# Varying a minibinder against serine acetyltransferase

Target, serine acetyltransferase from Pseudomonadota: MQRKPLKHYWHVEVLGGLDKPFSWLRLWRRVRRSRESHFLFWFRLADHLSRTGSRTLMSFAKGINNGLISRHGTEIMLGAQIDEGLAVGHGMGIVITRNVRIGKHFQIRQNTTIGIDGKGDAPIIIGDNVDIGANSCIIGTGIEIGDNVVIGAMSFVNKSIPADHTYITEKKSFVKPRHSAVQG

Starting binder, 70 residues: SLSFRIILSDPTSAKGRAAMYLLERKLQFLQAELRDGDISKEEMKGEMYAAAEEIEKKSGIEVELIPIDN

Co-folded model of the target and the binder:
């Protein structure tokens, strides 16, 4: 993944894209008025600081990231490589391992985990425009998820998914009356 | 206020769902800017149609936008 300047991530993710010039006033307004913008602003700052090689700046990055866990319930471990256009609108209960490479315009929803299974060091690789439904888990070593994949809600994924596919978990359910049966 | 009904030629495919998400994100950003007074309704329409055109070029999914102006 080609890393971009910190200002670029803020421009795309907080200011809504590069089609307008960057504005510090608009940035501050969005950060103050939007919970997601608040998370993205600070996460990208922490990520940036964690990659400088400075122990002091790493300590600040860790402090910021811990504060985000406390405030938003969202844990994206420092070291995760996530390209521009990240969306965490309902971020509560999200955990993302540092051993991951994620492309552009990634969307993840609440109570969702991307984690390693401990069987190796190969990162989880996720392409562009991937959308993961709520209450899902991607757990494994070296899993590759292609571009434009949609993962349905309540999914457990431990295998690679080719680009342009929807991952569907077939579920069986049963409905019965709570009472009112004549017999007994 | 200003919103859009977004209609896609292939809304159920993976590419169609990605396109819908990107357009809805852009709409949310533009609606916030309209409320803050940073853009006009006319500017918002222009930006929304431009975003739809870009997605059509990248994805091959045809996009129709129907403005909902209150």
């Amino acid at each position: 993944m080609q890393r971009k300047p910190l200002k670029h991530y803020w421009h795309v993710e907080v200011l809504g894209g590069l089609d307008k010039p960057f504005s510090w006033l608009r940035l501050w307004r969005r950060v103050r008025r939007s919970r997601e913008s608040h998370f993205l602003f600070w996460f990208r700052l922490a990520d940036h600081l964690s990659r400088t090689g400075s122990r002091t700046l790493m300590s600040f990055a860790k402090g910021i990231n811990n504060g985000l866990i406390s405030r938003h319930g969202t844990e994206i471990m420092l070291g995760a490589q996530i390209d521009e256009g990240l969306a965490v609108g309902h971020g509560m209960g999200i955990v993302i391992t540092r051993n991951v490479r994620i492309g552009k315009h990634f969307q993840i929803r609440q109570n969702t985990t991307i984690g390693i299974d401990g069987k190796g060091d190969a990162p989880i690789i996720i392409g562009d425009n991937v959308d993961i439904g709520a209450n899902s888990c991607i757990i494994g070593t070296g899993i590759e998820i292609g571009d434009n994949v949609v993962i349905g809600a309540m999914s457990f994924v431990n295998k690679s998914i080719p680009a342009d596919h929807t991952y569907i978990t077939e579920k069986k359910s049963f409905v019965k009356p709570r009472h009112s049966a004549v017999q007994g | 206020s200003l919103s859009f009904r977004i209609i896609l030629s292939d809304p159920t495919s993976a590419k169609g769902r990605a396109a819908m998400y990107l357009l809805e994100r852009k709409l949310q950003f533009l609606q916030a800017e309209l409320r803050d007074g940073d853009i006009s309704k006319e500017e918002m329409k222009g930006e929304m149609y431009a975003a739809a055109e870009e997605i059509e070029k990248k994805s091959g999914i045809e996009v129709e936008l129907i403005p909902i102006d209150n």

The binder meets the target mainly through its first helix. That helix begins near target V150 and D164, passes H105 and Q107, crosses the stretch from E13 to G16, and ends beside target R26, R29, R30 and R33. The binder's second helix approaches a target loop carrying D19 and K20.

All structures and binding outcomes here are computed, not measured.

## 1. E33D

Does E33D make a better or a worse binder? A better one, by prediction. Binder E33 forms salt bridges with target K20 and R26. The shorter aspartate keeps both and adds R30, which binder D36 now also pairs with. The extra charge pairing may outweigh the contacts lost, including binder K26's hydrogen bond to target G16. E33D is carried forward.

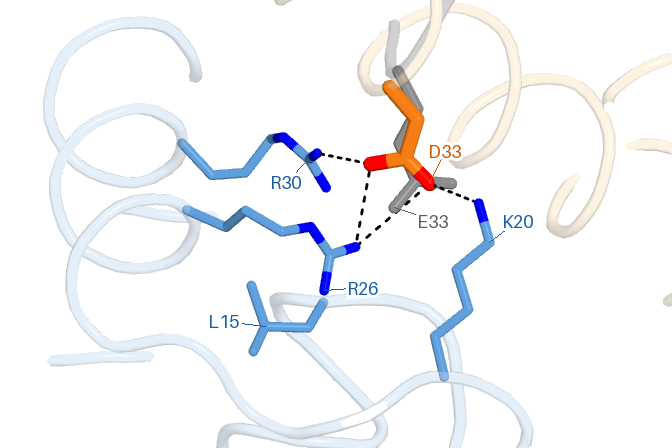
E33D beside target K20, R26 and R30, with the old side chain gray, the new one orange and target residues blue. Each close-up shows one of several predicted models, with close polar atoms joined by dashes; the text goes by what most predictions agree on, which may be fewer bonds.

## 2. K26Q and F29Y

Should K26Q with F29Y be prioritized? No; predicted binding falls far below that of the best design so far. Beforehand, binder K26 pairs with target D19, and binder F29 lies against target E13 through G16. The variant cannot be placed reliably on the target, and neither mutation can be singled out.

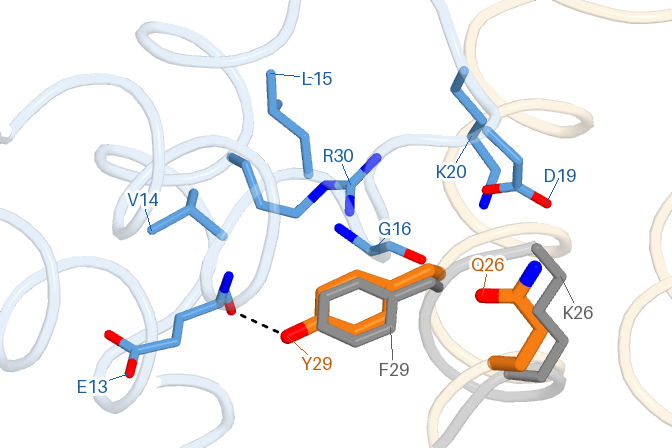
K26Q and F29Y with target E13 through G16, D19 and K20.

## 3. R17H and F29V

Would R17H with F29V compromise the binder's hold? Yes, the expected loss is large. Binder R17 touches target V150 and hydrogen-bonds to T166, but the variant yields no trustworthy complex to compare. Valine may be too small to cover the surface under binder F29, though the two changes are not separated here.

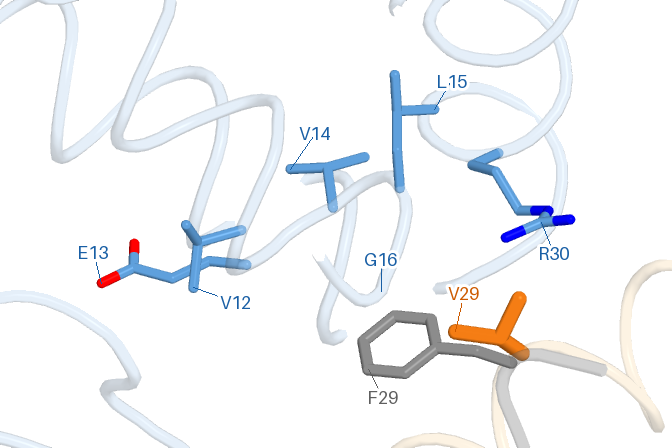
F29V with target V12 through G16 and R30.

## 4. A14P and R17H

Is A14P with R17H predicted to strengthen or weaken binding? To strengthen it. Near the start of the first helix, where proline is often tolerated, P14 keeps alanine's contacts with target N148 and D164 and adds H165. Binder H17 stays against target V150 and hydrogen-bonds to D131 instead of T166. Both mutations are kept and share the credit. This also makes F29V the likelier culprit in variant 3.

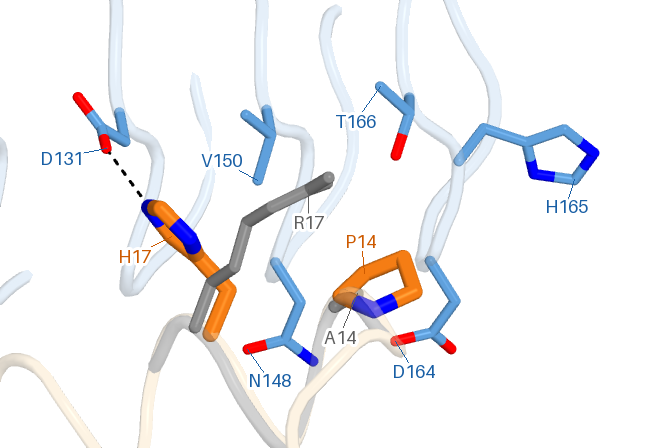
A14P and R17H with target D131, N148, V150 and D164 through T166.

## 5. H17L

Does H17L leave binding unchanged? No, computed binding goes down. Leucine still touches target V150 but loses histidine's packing and hydrogen bond with D131. A hydrocarbon side chain apparently serves only the nonpolar half of this site.

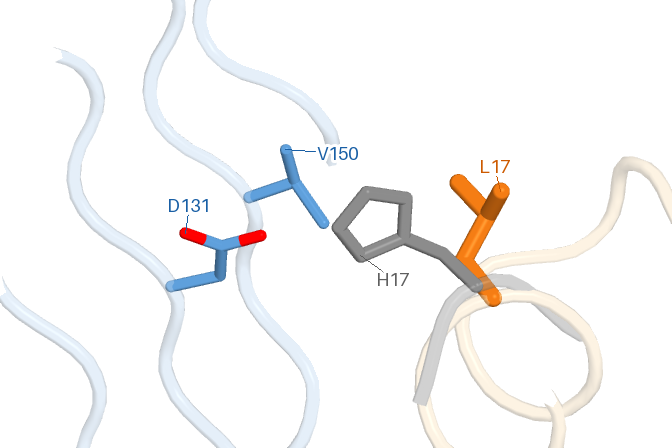
H17L with target D131 and V150.

## 6. D36R

Does D36R loosen or tighten the binder's grip? It greatly loosens the modelled grip. At the far end of the first helix, binder D36 forms salt bridges with target R29, R30 and R33. No dependable arrangement emerges for the variant, plausibly because those arginines repel another positive charge.

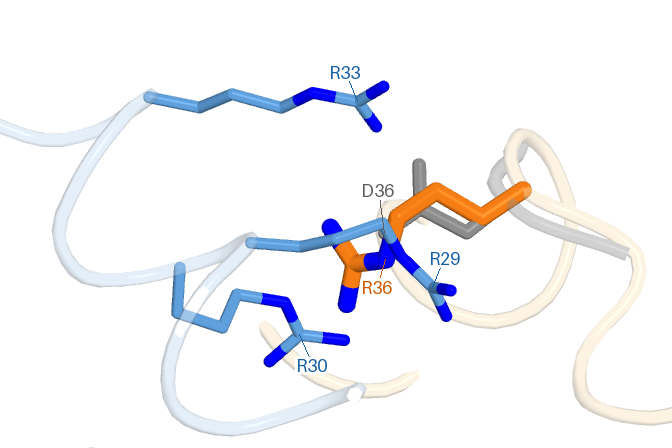
D36R, overlaid on the earlier design's pose, with target R29, R30 and R33.

## 7. D36W

Is the binder better or worse with D36W? It is predicted to be worse. Tryptophan rests against target R29, R30 and R33 but cannot form salt bridges, and binder D38 loses its own bridge to target R26. Bulk seems a poor substitute for negative charge here.

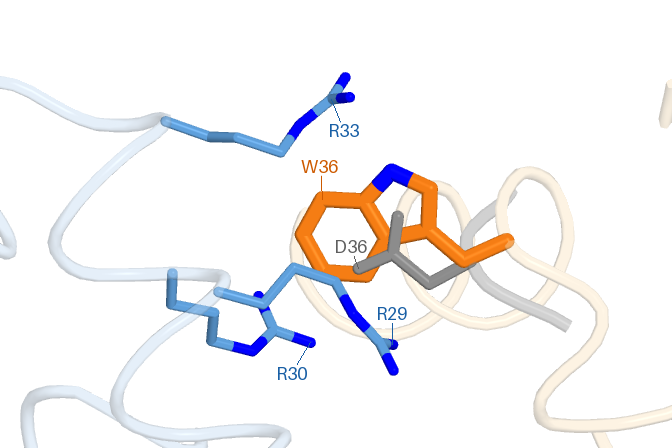
D36W with target R29, R30 and R33.

## 8. L22N and F29Y

Does L22N with F29Y deserve priority? No; expected binding falls. Binder L22 leans on target H105, whereas asparagine finds no lasting partner. Binder Y29 keeps phenylalanine's packing and adds a hydrogen bond to the backbone of target E13, while binder A18, K26 and I39 lose contacts. Either mutation could be responsible.

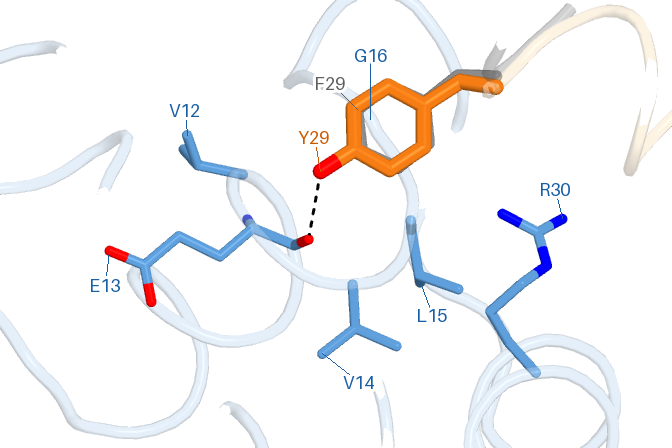
F29Y with target V12 through G16 and R30.

## 9. H17V

Is H17V likely to compromise the hold? Yes, the predicted hold weakens. Like leucine, valine retains target V150 and gives up D131. Two nonpolar replacements now suggest that histidine's contact with the aspartate matters.

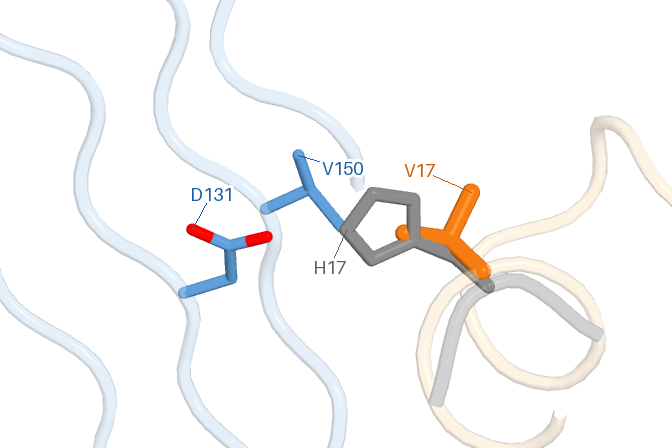
H17V with target D131 and V150.

## 10. K15R

Is K15R predicted to strengthen or weaken binding? To strengthen it. Early in the first helix, binder K15 only grazes target N148 and D164. Arginine lies against target V150 and hydrogen-bonds to T166 and the backbones of N148 and H165. The binder shifts, taking its P14 toward target G152 and T166. Arginine's broad, donor-rich tip probably suits these loops better than lysine's amine. K15R joins the best design so far.

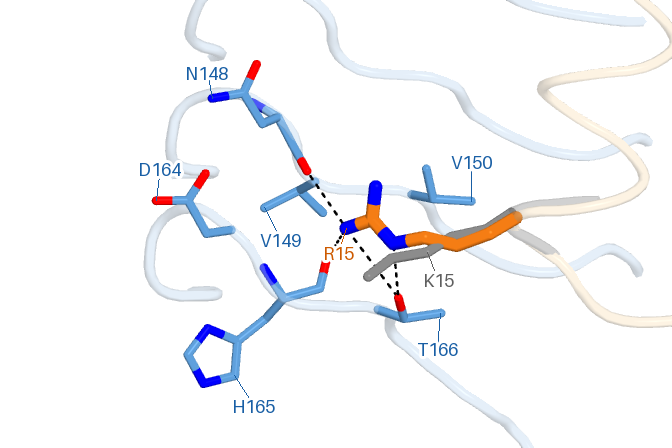
K15R, with the old binder overlaid on the new pose, beside target N148, V150, H165 and T166.

## 11. R15I

Does binding stay the same with R15I? No, predicted binding drops sharply. Isoleucine makes none of arginine's hydrogen bonds and scarcely reaches target N148 and D164. The binder shifts again, and although its H17 regains target D131, that apparently cannot make up for losing the long polar side chain.

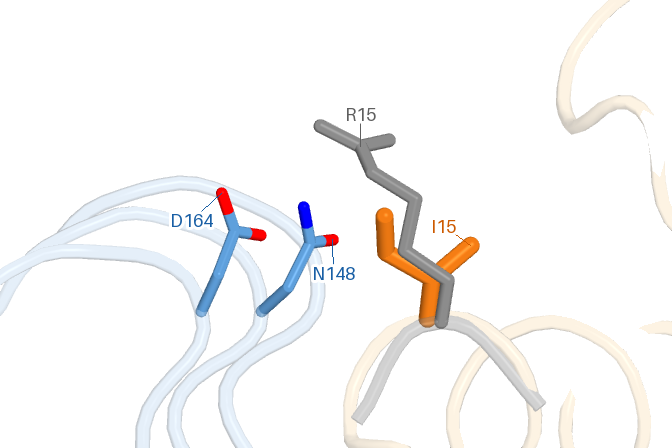
R15I, with the old binder overlaid on the new pose, beside target N148 and D164.

## 12. L22E

Does L22E weaken or strengthen the grip? Neither; the computed grip is essentially unchanged. Midway along the first helix, binder L22 now sits against target Q107, which glutamate only brushes. That packing seems to contribute little. L22 stays.

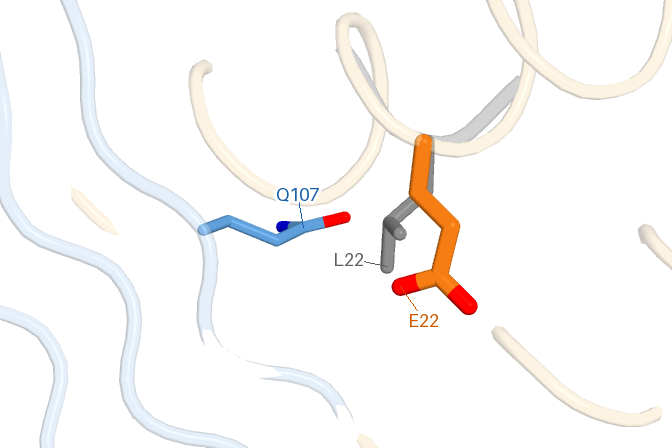
L22E with target Q107.

## 13. F29E

Does F29E give a better or a worse binder? A far worse one, by prediction. Binder F29 covers target L15 and G16, while the variant has no credible placement. Replacing the ring with a carboxylate probably removes useful packing and puts a charge where it is costly to bury.

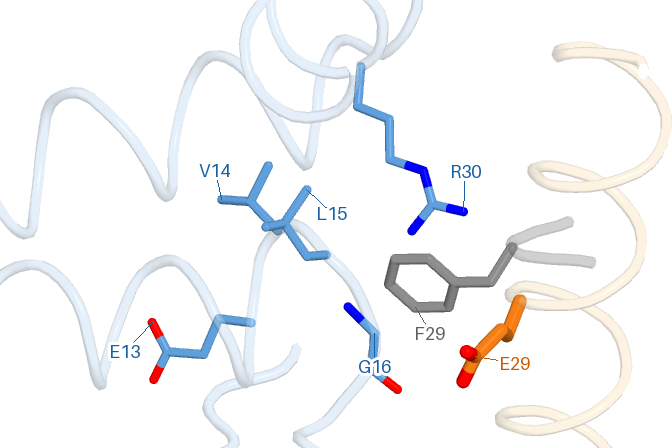
F29E with target E13 through G16 and R30.

## 14. E47Y

Should E47Y be prioritized? Yes; predicted binding rises substantially. On the second helix, binder E47 pairs with target K20 but also sits near the negative D19. Tyrosine packs against both. Relief of repulsion and the added ring contact likely outweigh the lost salt bridge. Elsewhere, binder P14 returns to target N148, D164 and H165, and binder R15 loses its hydrogen bond to N148. E47Y is carried forward.

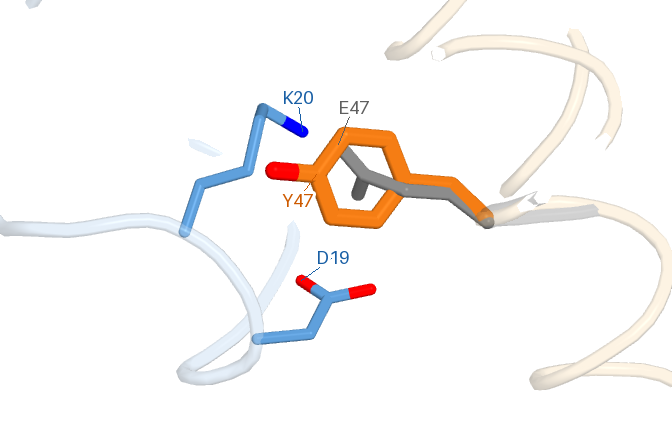
E47Y, with the old binder overlaid on the new pose, beside target D19 and K20.

## 15. D36E

Would D36E compromise the hold? Probably not; the modelled hold stays about the same. Glutamate keeps the salt bridges to target R29 and R33 and adds R30, without evident benefit. Charge appears to matter more than length here. Binder D36 stays.

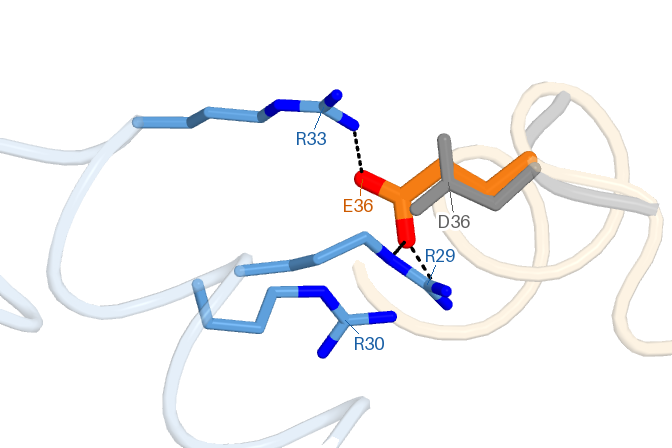
D36E with target R29, R30 and R33.

## 16. K26Y

Is K26Y expected to strengthen or weaken binding? Neither; predicted binding is comparable. Binder K26 pairs with target D19 and hydrogen-bonds to the G16 backbone, but lies near the positive K20. Tyrosine instead contacts target L18, as binder L30 and Y47 now do too. Gains and losses may roughly cancel, and K26 stays.

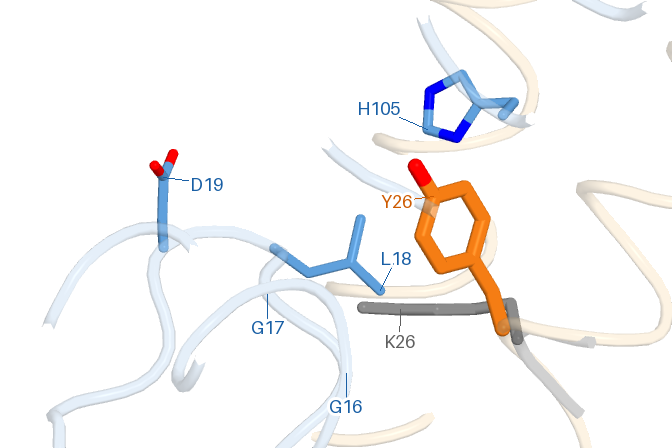
K26Y with target G16 through D19 and H105.

## 17. A18R and D38R

Does A18R with D38R leave binding unchanged? No, computed binding falls steeply. Binder A18 fits against target N129, while binder D38, in a loop, touches target R26 and pairs with R29. The variant's position on the target is uncertain. Crowding at binder position 18 and repulsion at 38 are both plausible, but neither is tested alone.

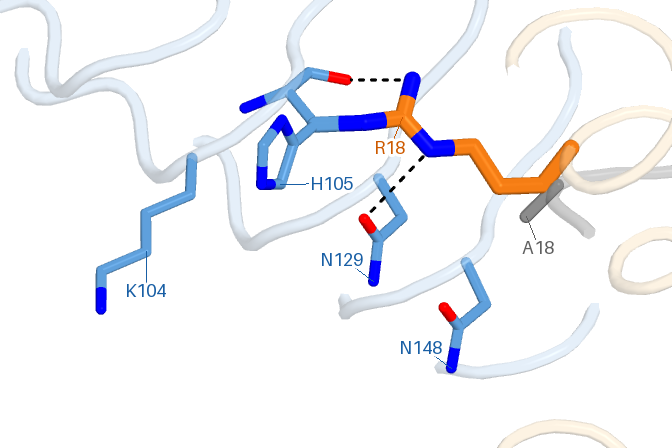
A18R with target K104, H105, N129 and N148.

## What the target wants from a binder

The best design overall is variant 14: SLSFRIILSDPTSPRGHAAMYLLERKLQFLQADLRDGDISKEEMKGYMYAAAEEIEKKSGIEVELIPIDN

It carries A14P, K15R, R17H, E33D and E47Y. Its interface is modelled with confidence, and its predicted binding is far better than the starting binder's.

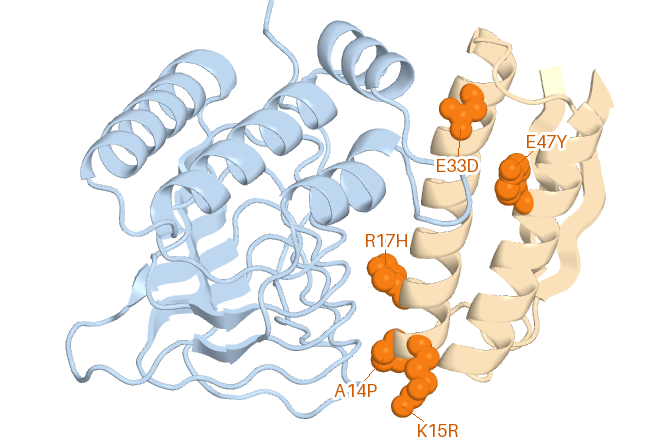
The final complex, with the target pale blue, the binder pale orange and side chains that differ from the start as orange spheres.

At the start of the binder's first helix, the predictions favor hydrogen-bonding side chains: arginine at 15 for the target loops around N148 and D164, and histidine at 17 for target D131, accompanied by proline at 14. At the other end they favor acids facing the target's arginines, with aspartate at binder position 33, either acid at 36 and, less certainly, aspartate at 38. They also favor phenylalanine at binder position 29, over target L15 and G16, and tyrosine at 47, against target D19 and K20.

Binder positions 22 and 26 allow some latitude, accepting glutamate and tyrosine respectively. The predictions argue against aliphatic residues at 15 or 17, glutamate at 29, and arginine or tryptophan at 36. Valine and tyrosine at 29 and arginine at 18 or 38 are also suspect, although each appears only alongside another mutation.